Fitting a nanobody to a Clostridium head-tail adaptor protein

The starting design was a nanobody of 113 residues, modelled against a head-tail adaptor protein from Clostridium and held there mainly by its CDR1 and CDR2 loops. All structures and effects on binding described here were computer predictions, not measurements. Residues are numbered sequentially along each chain, without an antibody numbering scheme.

Target sequence: MNDMKNRKINILHYVEYENELGETDKKLDYLVKNIWAYYRHATTKETQQAIIANTEVQAVFKINWRNDIDLDCIIEYNGKKYYITDIDDLEGYKSDLKITAYTKDNYNENN

Starting nanobody: QVQLVESGGGLVQPGRSLRLSCAASGYTITNKSLAWYRQAPGKQRELVASIINRYLINYADSVKGRFTISRDNGKNTVYLQMNSLKPEDTAVYYCNVGNGKYWGQGTQVTVSS

Modelled complex:
């Protein structure tokens, strides 16, 4: 098993605020910065399963377990935002979270 | 042991509505991508609708404006509301959880005069 957490990522989440009209609105803010993660590109199977619904590049992150991340969170890594599609706690041992995510920055990086 | 049980299918006339349900057990749908696929005889399985979070909801062009996917994490259930049904919607409908990880057995939807 060669899943070394040797990449640094940030995680963003939406926070509520009251805008100038007195309405509740949302903005992105950092939930946590500079945490260690394993990173890889999605496999061909993983990419193909998403391709009909999306044409974006998919990736897999693994981080230490935590209870404050949900599908509305966004990973910031290597200058790109990755939108989370799935979080798996790997059978409930609370050691790692496997996060599947994609980036909308679709240029020739992964072709 | 993970089970996904679809229900709510049936035979209906064109223009009518059905609501499909997919109840999961042994696997929590919270923080998972959810989708409905369908397969008509002799055709490849196709994506009908997917929901990842409140910002990422996708529909096949052929069902946009007629179908609505939703989730109820408290009931561990995903739904597909199908309005204005057409004969071309006839298929077996499958729920999918975890971006291909788990599939239901399917529920038949038949739209016919």
């Amino acid at each position: 098993m060669n899943d070394m957490k040797n990449r640094k990522i940030n995680i963003l989440h939406y926070v509520e605020y009251e805008n100038e009209l007195g309405e509740t609105d949302k903005k992105l803010d950092y939930l946590v910065k500079n945490i260690w993660a394993y990173y890889r590109h999605a496999t061909t199977k993983e990419t193909q399963q998403a391709i009909i619904a999306n044409t974006e590049v998919q990736a897999v992150f693994k981080i230490n377990w935590r209870n404050d991340i949900d599908l509305d969170c966004i990973i910031e890594y290597n200058g790109k935002k990755y939108y989370i599609t799935d979080i798996d706690d790997l059978e409930g041992y609370k050691s790692d979270l496997k996060i599947t995510a994609y980036t909308k920055d679709n240029y020739n990086e992964n072709n | 042991q993970v089970q996904l049980v679809e229900s709510g299918g049936g035979l209906v006339q064109p223009g009518r509505s059905l609501r499909l349900s997919c109840a999961a057990s042994g696997y929590t749908i919270t923080n998972k991508s959810l989708a409905w696929y369908r397969q008509a005889p002799g055709k490849q399985r196709e994506l009908v609708a997917s929901i990842i979070n409140r910002y990422l909801i996708n529909y096949a062009d052929s069902v946009k404006g007629r179908f609505t996917i939703s989730r109820d994490n408290g009931k561990n259930t995903v739904y597909l509301q199908m309005n204005s049904l057409k004969p071309e919607d006839t298929a077996v409908y499958y729920c999918n959880v975890g971006n291909g990880k788990y599939w239901g057995q399917g529920t038949q939807v038949t739209v016919s005069s």

In CDR1, the binder's Asn31 and Lys32 met the target's strand at Ile87. In CDR2, binder residues 52 to 56 reached across the target's Thr85, Leu71, Asp72, Tyr14 and Tyr102, while Lys101 of CDR3 formed a salt bridge with target Asp88. Each round made swaps in the baseline, the best design up to that point.

Round 1 tried G100N, at a CDR3 glycine with no lasting contact with the target. Predicted binding was essentially unchanged, and the baseline stayed. The asparagine hydrogen-bonded to the backbone of target Gln49, but the binder's Lys32 stopped resting against target Ile87, so gain and loss may have cancelled.

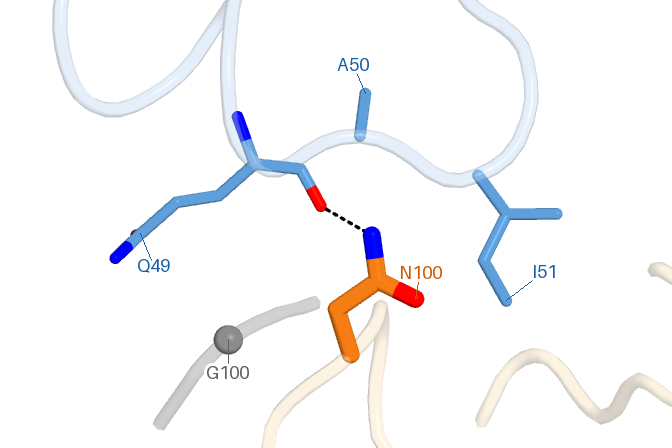
G100N near target Gln49, Ala50 and Ile51, with the old side chain gray, the new one orange and the target's residues blue. Throughout, dashed lines are the polar contacts of just the one model drawn; the text counts only contacts that most of the models share.

Round 2 made S33M/N53R. The binder's Ser33 only grazed target Thr85 and Asp86, while its Asn53 lay against target Leu71 and hydrogen-bonded to that residue's backbone. The modelled interaction got weaker, and the variant could not be placed reliably. Both new side chains were longer, so crowding was a possible cause.

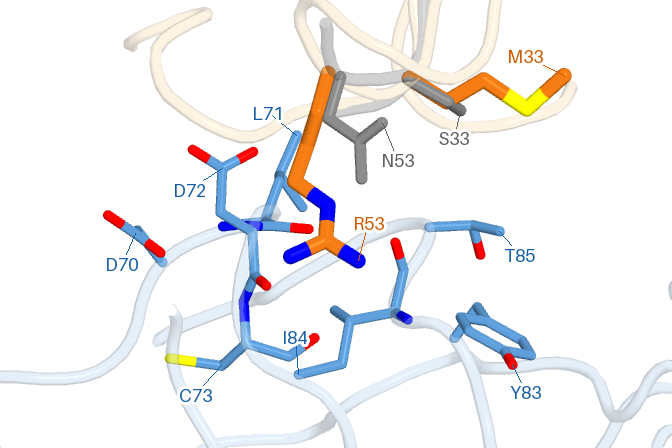
S33M/N53R overlaid on the baseline pose, near target Leu71, Asp72, Ile84 and Thr85.

Round 3 tested N31G/Y55W. The binder's Asn31 nestled among target Asp70, Leu71 and Ile87, hydrogen-bonding to the backbones of Leu71 and Ile87, and its Tyr55 leaned on target Tyr14. The result was a poorer predicted binder with an uncertain pose. Glycine may have loosened CDR1, or tryptophan may have fitted badly.

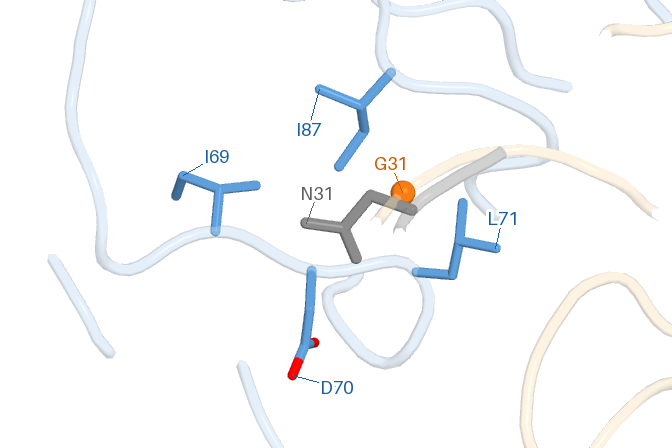
N31G beside target Asp70, Leu71 and Ile87.

Round 4 combined S33D/L56R, changing the serine near target Asp86 and a CDR2 leucine that rested on target Tyr102. The predicted effect was negative, and no dependable pose emerged. An aspartate could have been repelled by Asp86, while arginine put a charge into a hydrophobic contact.

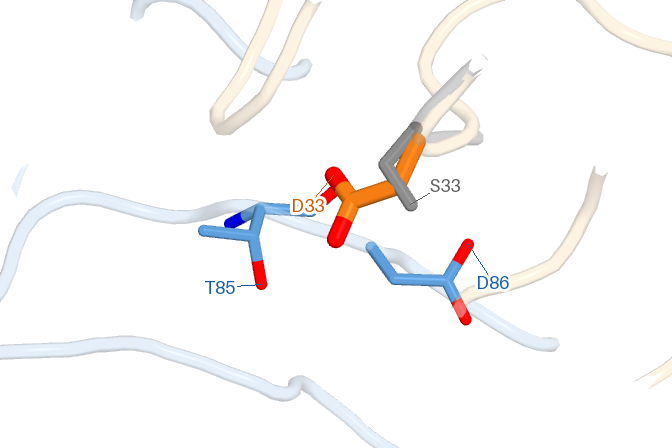
S33D overlaid on the baseline pose, next to target Thr85 and Asp86.

Round 5 brought N53Y/L56F, placing aromatic rings where the binder met target Leu71 and Tyr102. Predicted binding was reduced, with the docking left in doubt. The rings may have been too large, and tyrosine could hardly have copied the short reach of asparagine to the target's backbone.

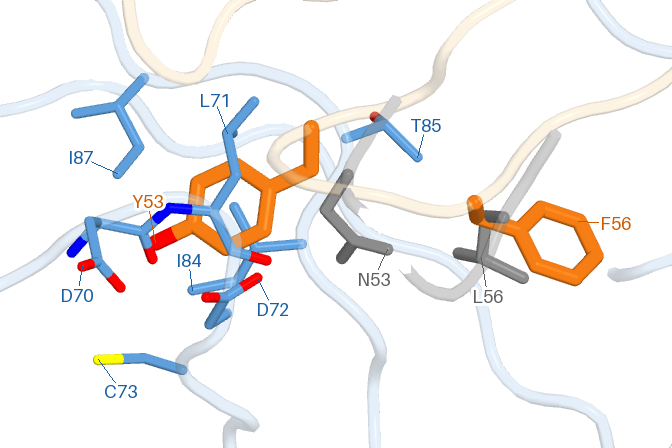
N53Y/L56F overlaid on the baseline pose, near target Leu71, Asp72, Ile84 and Thr85.

In round 6, L56P/N99V replaced the leucine on target Tyr102 and a CDR3 asparagine that brushed target Glu46, Gln49 and Ala50. The pair was predicted to diminish binding and gave no trustworthy pose. Proline might have distorted CDR2, though the valine could also have contributed.

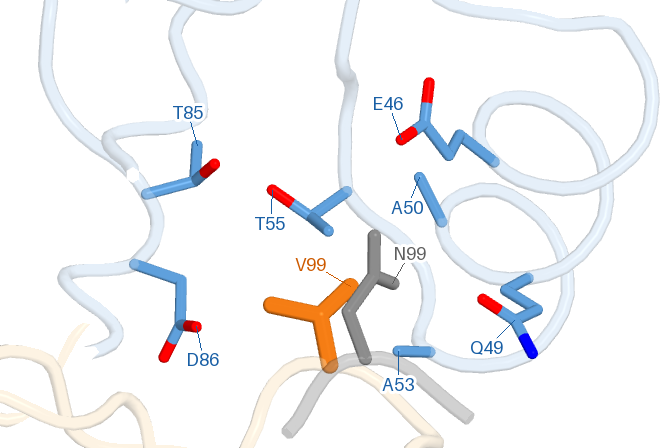
N99V near target Glu46, Gln49 and Ala50.

Round 7 applied N31P/Y55S to the asparagine paired with target Ile87 and the tyrosine against target Tyr14. The modelled interaction weakened, and the binder's placement became unclear. Proline has no backbone hydrogen to donate and serine has no ring, so either contact could have suffered.

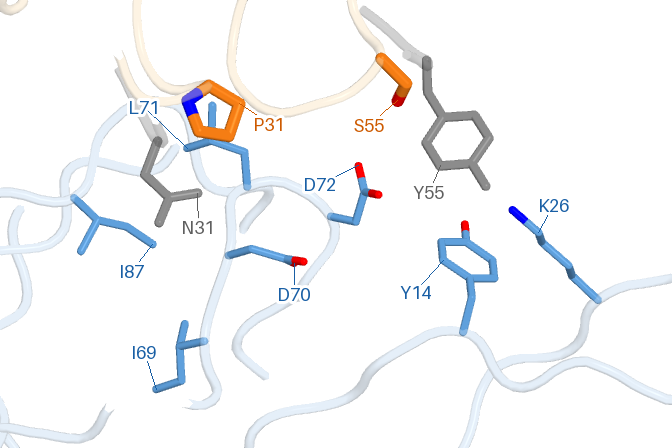
N31P/Y55S overlaid on the baseline pose, with target Tyr14, Asp70, Leu71 and Ile87.

Round 8 tried K32R alone. The binder's Lys32 had lain against target Ile87 and hydrogen-bonded to its backbone. Predicted binding was greatly improved, and this became the baseline. Arg32 kept that hydrogen bond and added salt bridges and close contact with target Asp86 and Asp88. Both side chains are positive, so the gain probably came from arginine's broad guanidinium group, which could span the neighbouring carboxylates. The binder's Ser33 also settled against Asp86 and its Tyr102 hydrogen-bonded to target Glu91, while its Asn31 lost the bond to target Leu71.

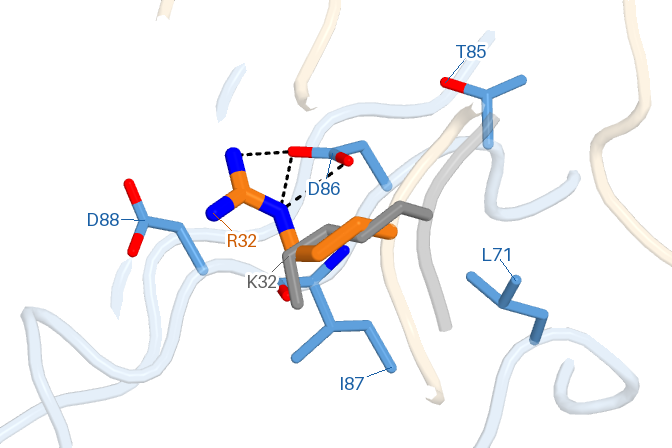
K32R beside target Asp86, Ile87 and Asp88.

Round 9 made R32E/S50Y, changing that bridging arginine and a CDR2 serine that touched target Ile51. The predicted effect was strongly negative, with no reliable pose. Glutamate facing the target's Asp86 and Asp88 would have turned attraction into repulsion, a likely cause, although the tyrosine was never tested separately.

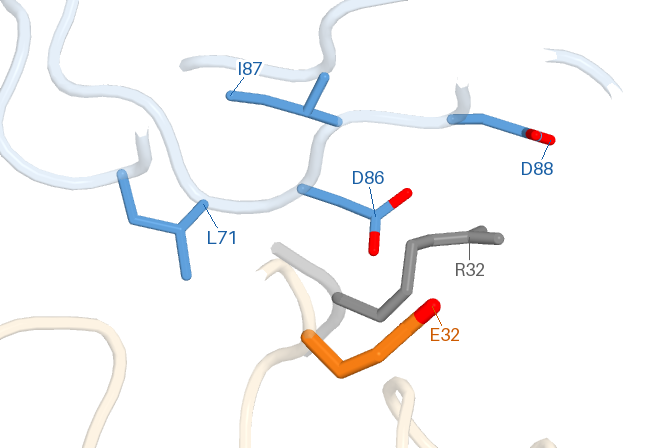
R32E with target Asp86, Ile87 and Asp88.

Round 10 tested N31D/K101R. The binder's Asn31 still sat by target Asp70, Leu71 and Ile87, and its Lys101 now formed salt bridges with target Asp88 and Glu91. This was a much poorer predicted binder, and its position was unresolved. Since K101R preserved the charge, suspicion fell more on the new aspartate beside target Asp70, without proof.

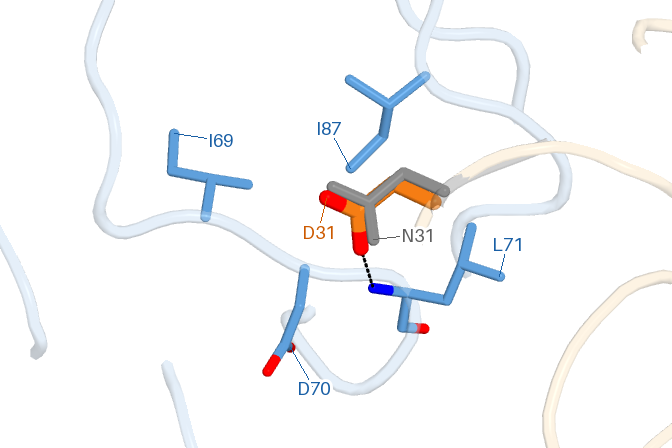
N31D near target Ile69, Asp70, Leu71 and Ile87.

Round 11 introduced T30K/I52F. The binder's Thr30 barely reached target Leu71, and its Ile52 rested on target Thr85. The modelled interaction got stronger, and both swaps were carried forward. In a shifted pose, Phe52 covered target Gln49 and Ala50 as well as Thr85, while Lys30 had no stable partner. The binder's Asn31 regained its bond to target Leu71, its Asn53 bonded to the backbone of target Ile84, and its Tyr55 bonded to target Tyr14, though its Ser50 left target Ile51. The larger ring may have helped seat the loops, but neither swap was isolated.

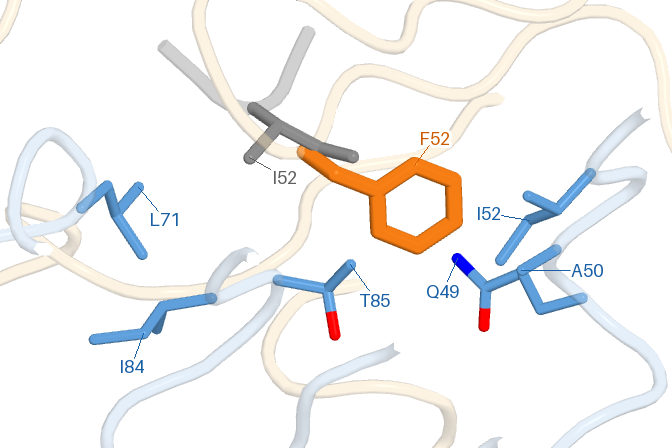
I52F among target Gln49, Ala50, Ile84 and Thr85.

Round 12 paired Y55E/K101I, replacing the tyrosine bonded to target Tyr14 and the lysine bridging target Asp88 and Glu91. Predicted binding was sharply reduced. Neither new residue held a contact, and the pose moved, pulling the binder's Phe52 off target Gln49 and Ala50. The binder's framework residues Tyr37 and Leu47 picked up contacts around target Ile52 to Asn54, apparently too little to make up for the losses.

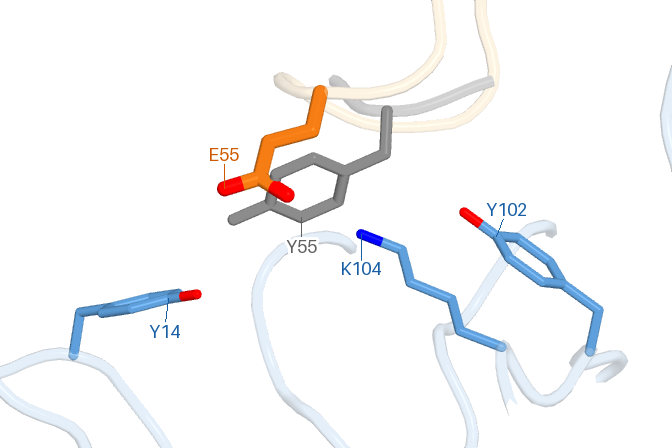
Y55E with target Tyr14, Tyr102 and Lys104.

Round 13 tried N53L/N99D, at binder asparagines that hydrogen-bonded to the backbones of target Ile84 and Glu46, respectively. The modelled interaction became much weaker, and no convincing pose was found. Leucine's side chain cannot hydrogen-bond, and aspartate brought a negative charge close to Glu46, so either could have been responsible.

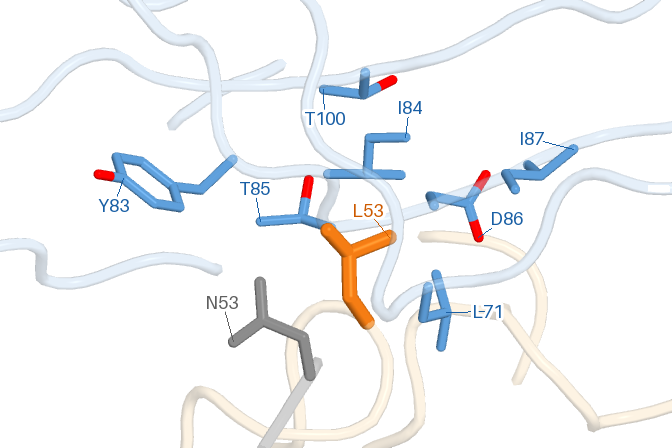
N53L overlaid on the baseline pose, near target Leu71, Tyr83, Ile84 and Thr85.

Round 14 made N31M/S33G. By then the binder's Asn31 bonded to the backbones of target Ile69, Leu71 and Ile87, and its Ser33 touched and hydrogen-bonded to target Asp86. The pair was predicted to boost binding and became the baseline. Met31 kept only the backbone pairing and packing with Ile87, and Gly33 made just glancing contact. The pose shifted again: the binder's Lys30 now engaged target Asn67, Asp70 and Leu71, while its Phe52 left target Gln49, Ala50 and Thr85. Perhaps CDR1 settled more comfortably, with Lys30 taking over some of the asparagine's role, but the credit could not be divided between the swaps.

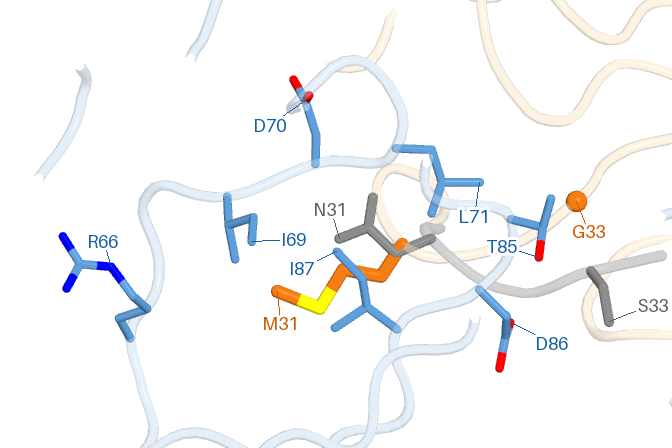
N31M/S33G near target Asp70, Leu71, Asp86 and Ile87.

Round 15 tested R54E/Y55M. The binder's Arg54 lay on target Tyr14 and hydrogen-bonded through its backbone to target Asp72, close to the like charge of target Lys26. Its Tyr55 bonded to Tyr14 and rested on target Tyr83. Predicted binding was reduced by a wide margin. Neither replacement kept a steady contact, and the binder's Asn53 came away from target Leu71. Any relief of repulsion with Lys26 was seemingly outweighed by the lost contacts.

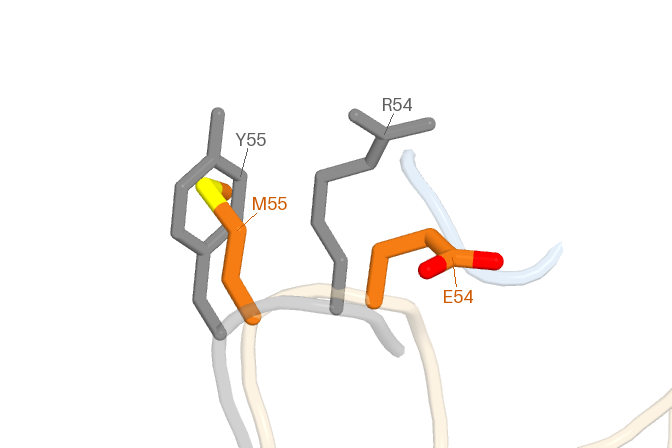
R54E/Y55M with the old binder overlaid on the new pose, and no target residue near enough to be drawn.

Round 16 combined R32E/N53R, altering the arginine that bridged target Asp86 and Asp88 and the asparagine that met target Leu71 and Ile84. The variant was a far poorer predicted binder that could not be docked with confidence. As in round 9, charge reversal against the aspartates was a likely cause, perhaps compounded by bulk at position 53.

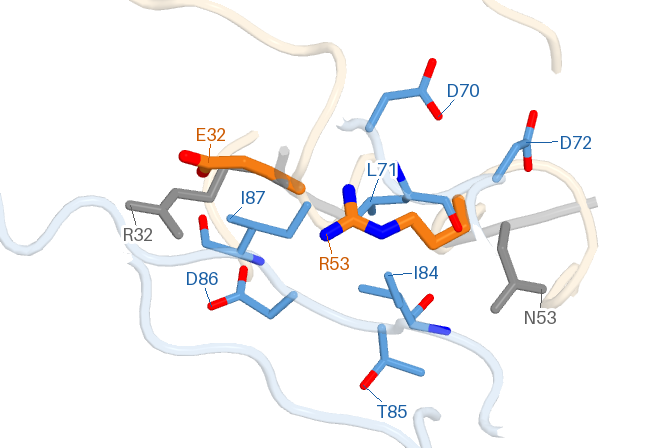
R32E/N53R overlaid on the baseline pose, with target Leu71, Ile84, Asp86 and Ile87.

Round 17 tried Y55G alone, at the tyrosine engaging target Tyr14 and Tyr83. The predicted effect was strongly negative. Glycine made no lasting contact, suggesting that the ring and its hydroxyl were an important anchor, though added loop flexibility may also have mattered.

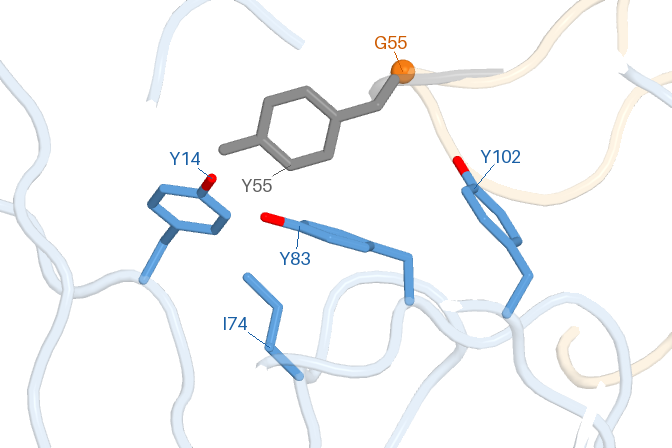
Y55G near target Tyr14, Ile74, Tyr83 and Tyr102.

The best design was therefore the round 14 baseline, carrying T30K/N31M/K32R/S33G/I52F. It was a far better predicted binder than the start, with a confidently modelled interface.

Final nanobody: QVQLVESGGGLVQPGRSLRLSCAASGYTIKMRGLAWYRQAPGKQRELVASIFNRYLINYADSVKGRFTISRDNGKNTVYLQMNSLKPEDTAVYYCNVGNGKYWGQGTQVTVSS

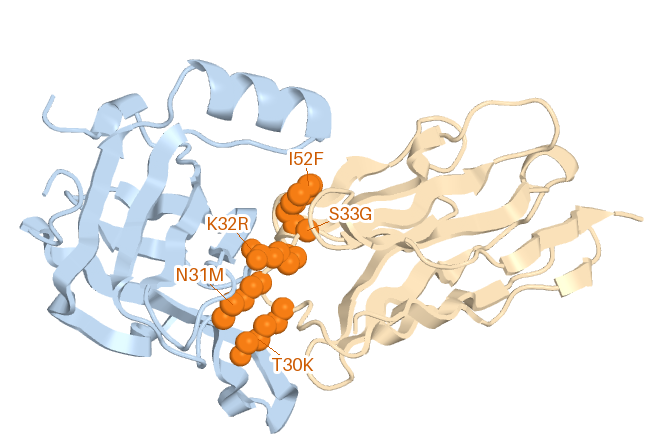
The final complex, with the target pale blue, the binder pale orange and the side chains that differ from the start as orange spheres.

For this target, the predictions favored an arginine at binder position 32 facing the target's Asp86 and Asp88, and a tyrosine at 55 against its Tyr14 and Tyr83. Those preferences had the firmest support, because single swaps tested them. They also favored backbone pairing between position 31 and target Ile87, with asparagine or methionine there, and a small, uncharged residue at 33. The best model placed Lys30 by target Asp70 and Lys101 by target Glu91. In its CDR2, Phe52 and Leu56 supplied hydrophobic contact around target Asn54 and Thr55, a compact, polar Asn53 reached the backbone of target Ile84, and Arg54 lay on target Tyr14.

The predictions disfavored acidic residues at binder positions 31 to 33, which faced an acidic surface, and every tested replacement of Asn53, Tyr55 or Leu56, as well as glycine or proline at 31. Most of those warnings came from paired swaps, so they marked risky choices without establishing each residue's share of the loss.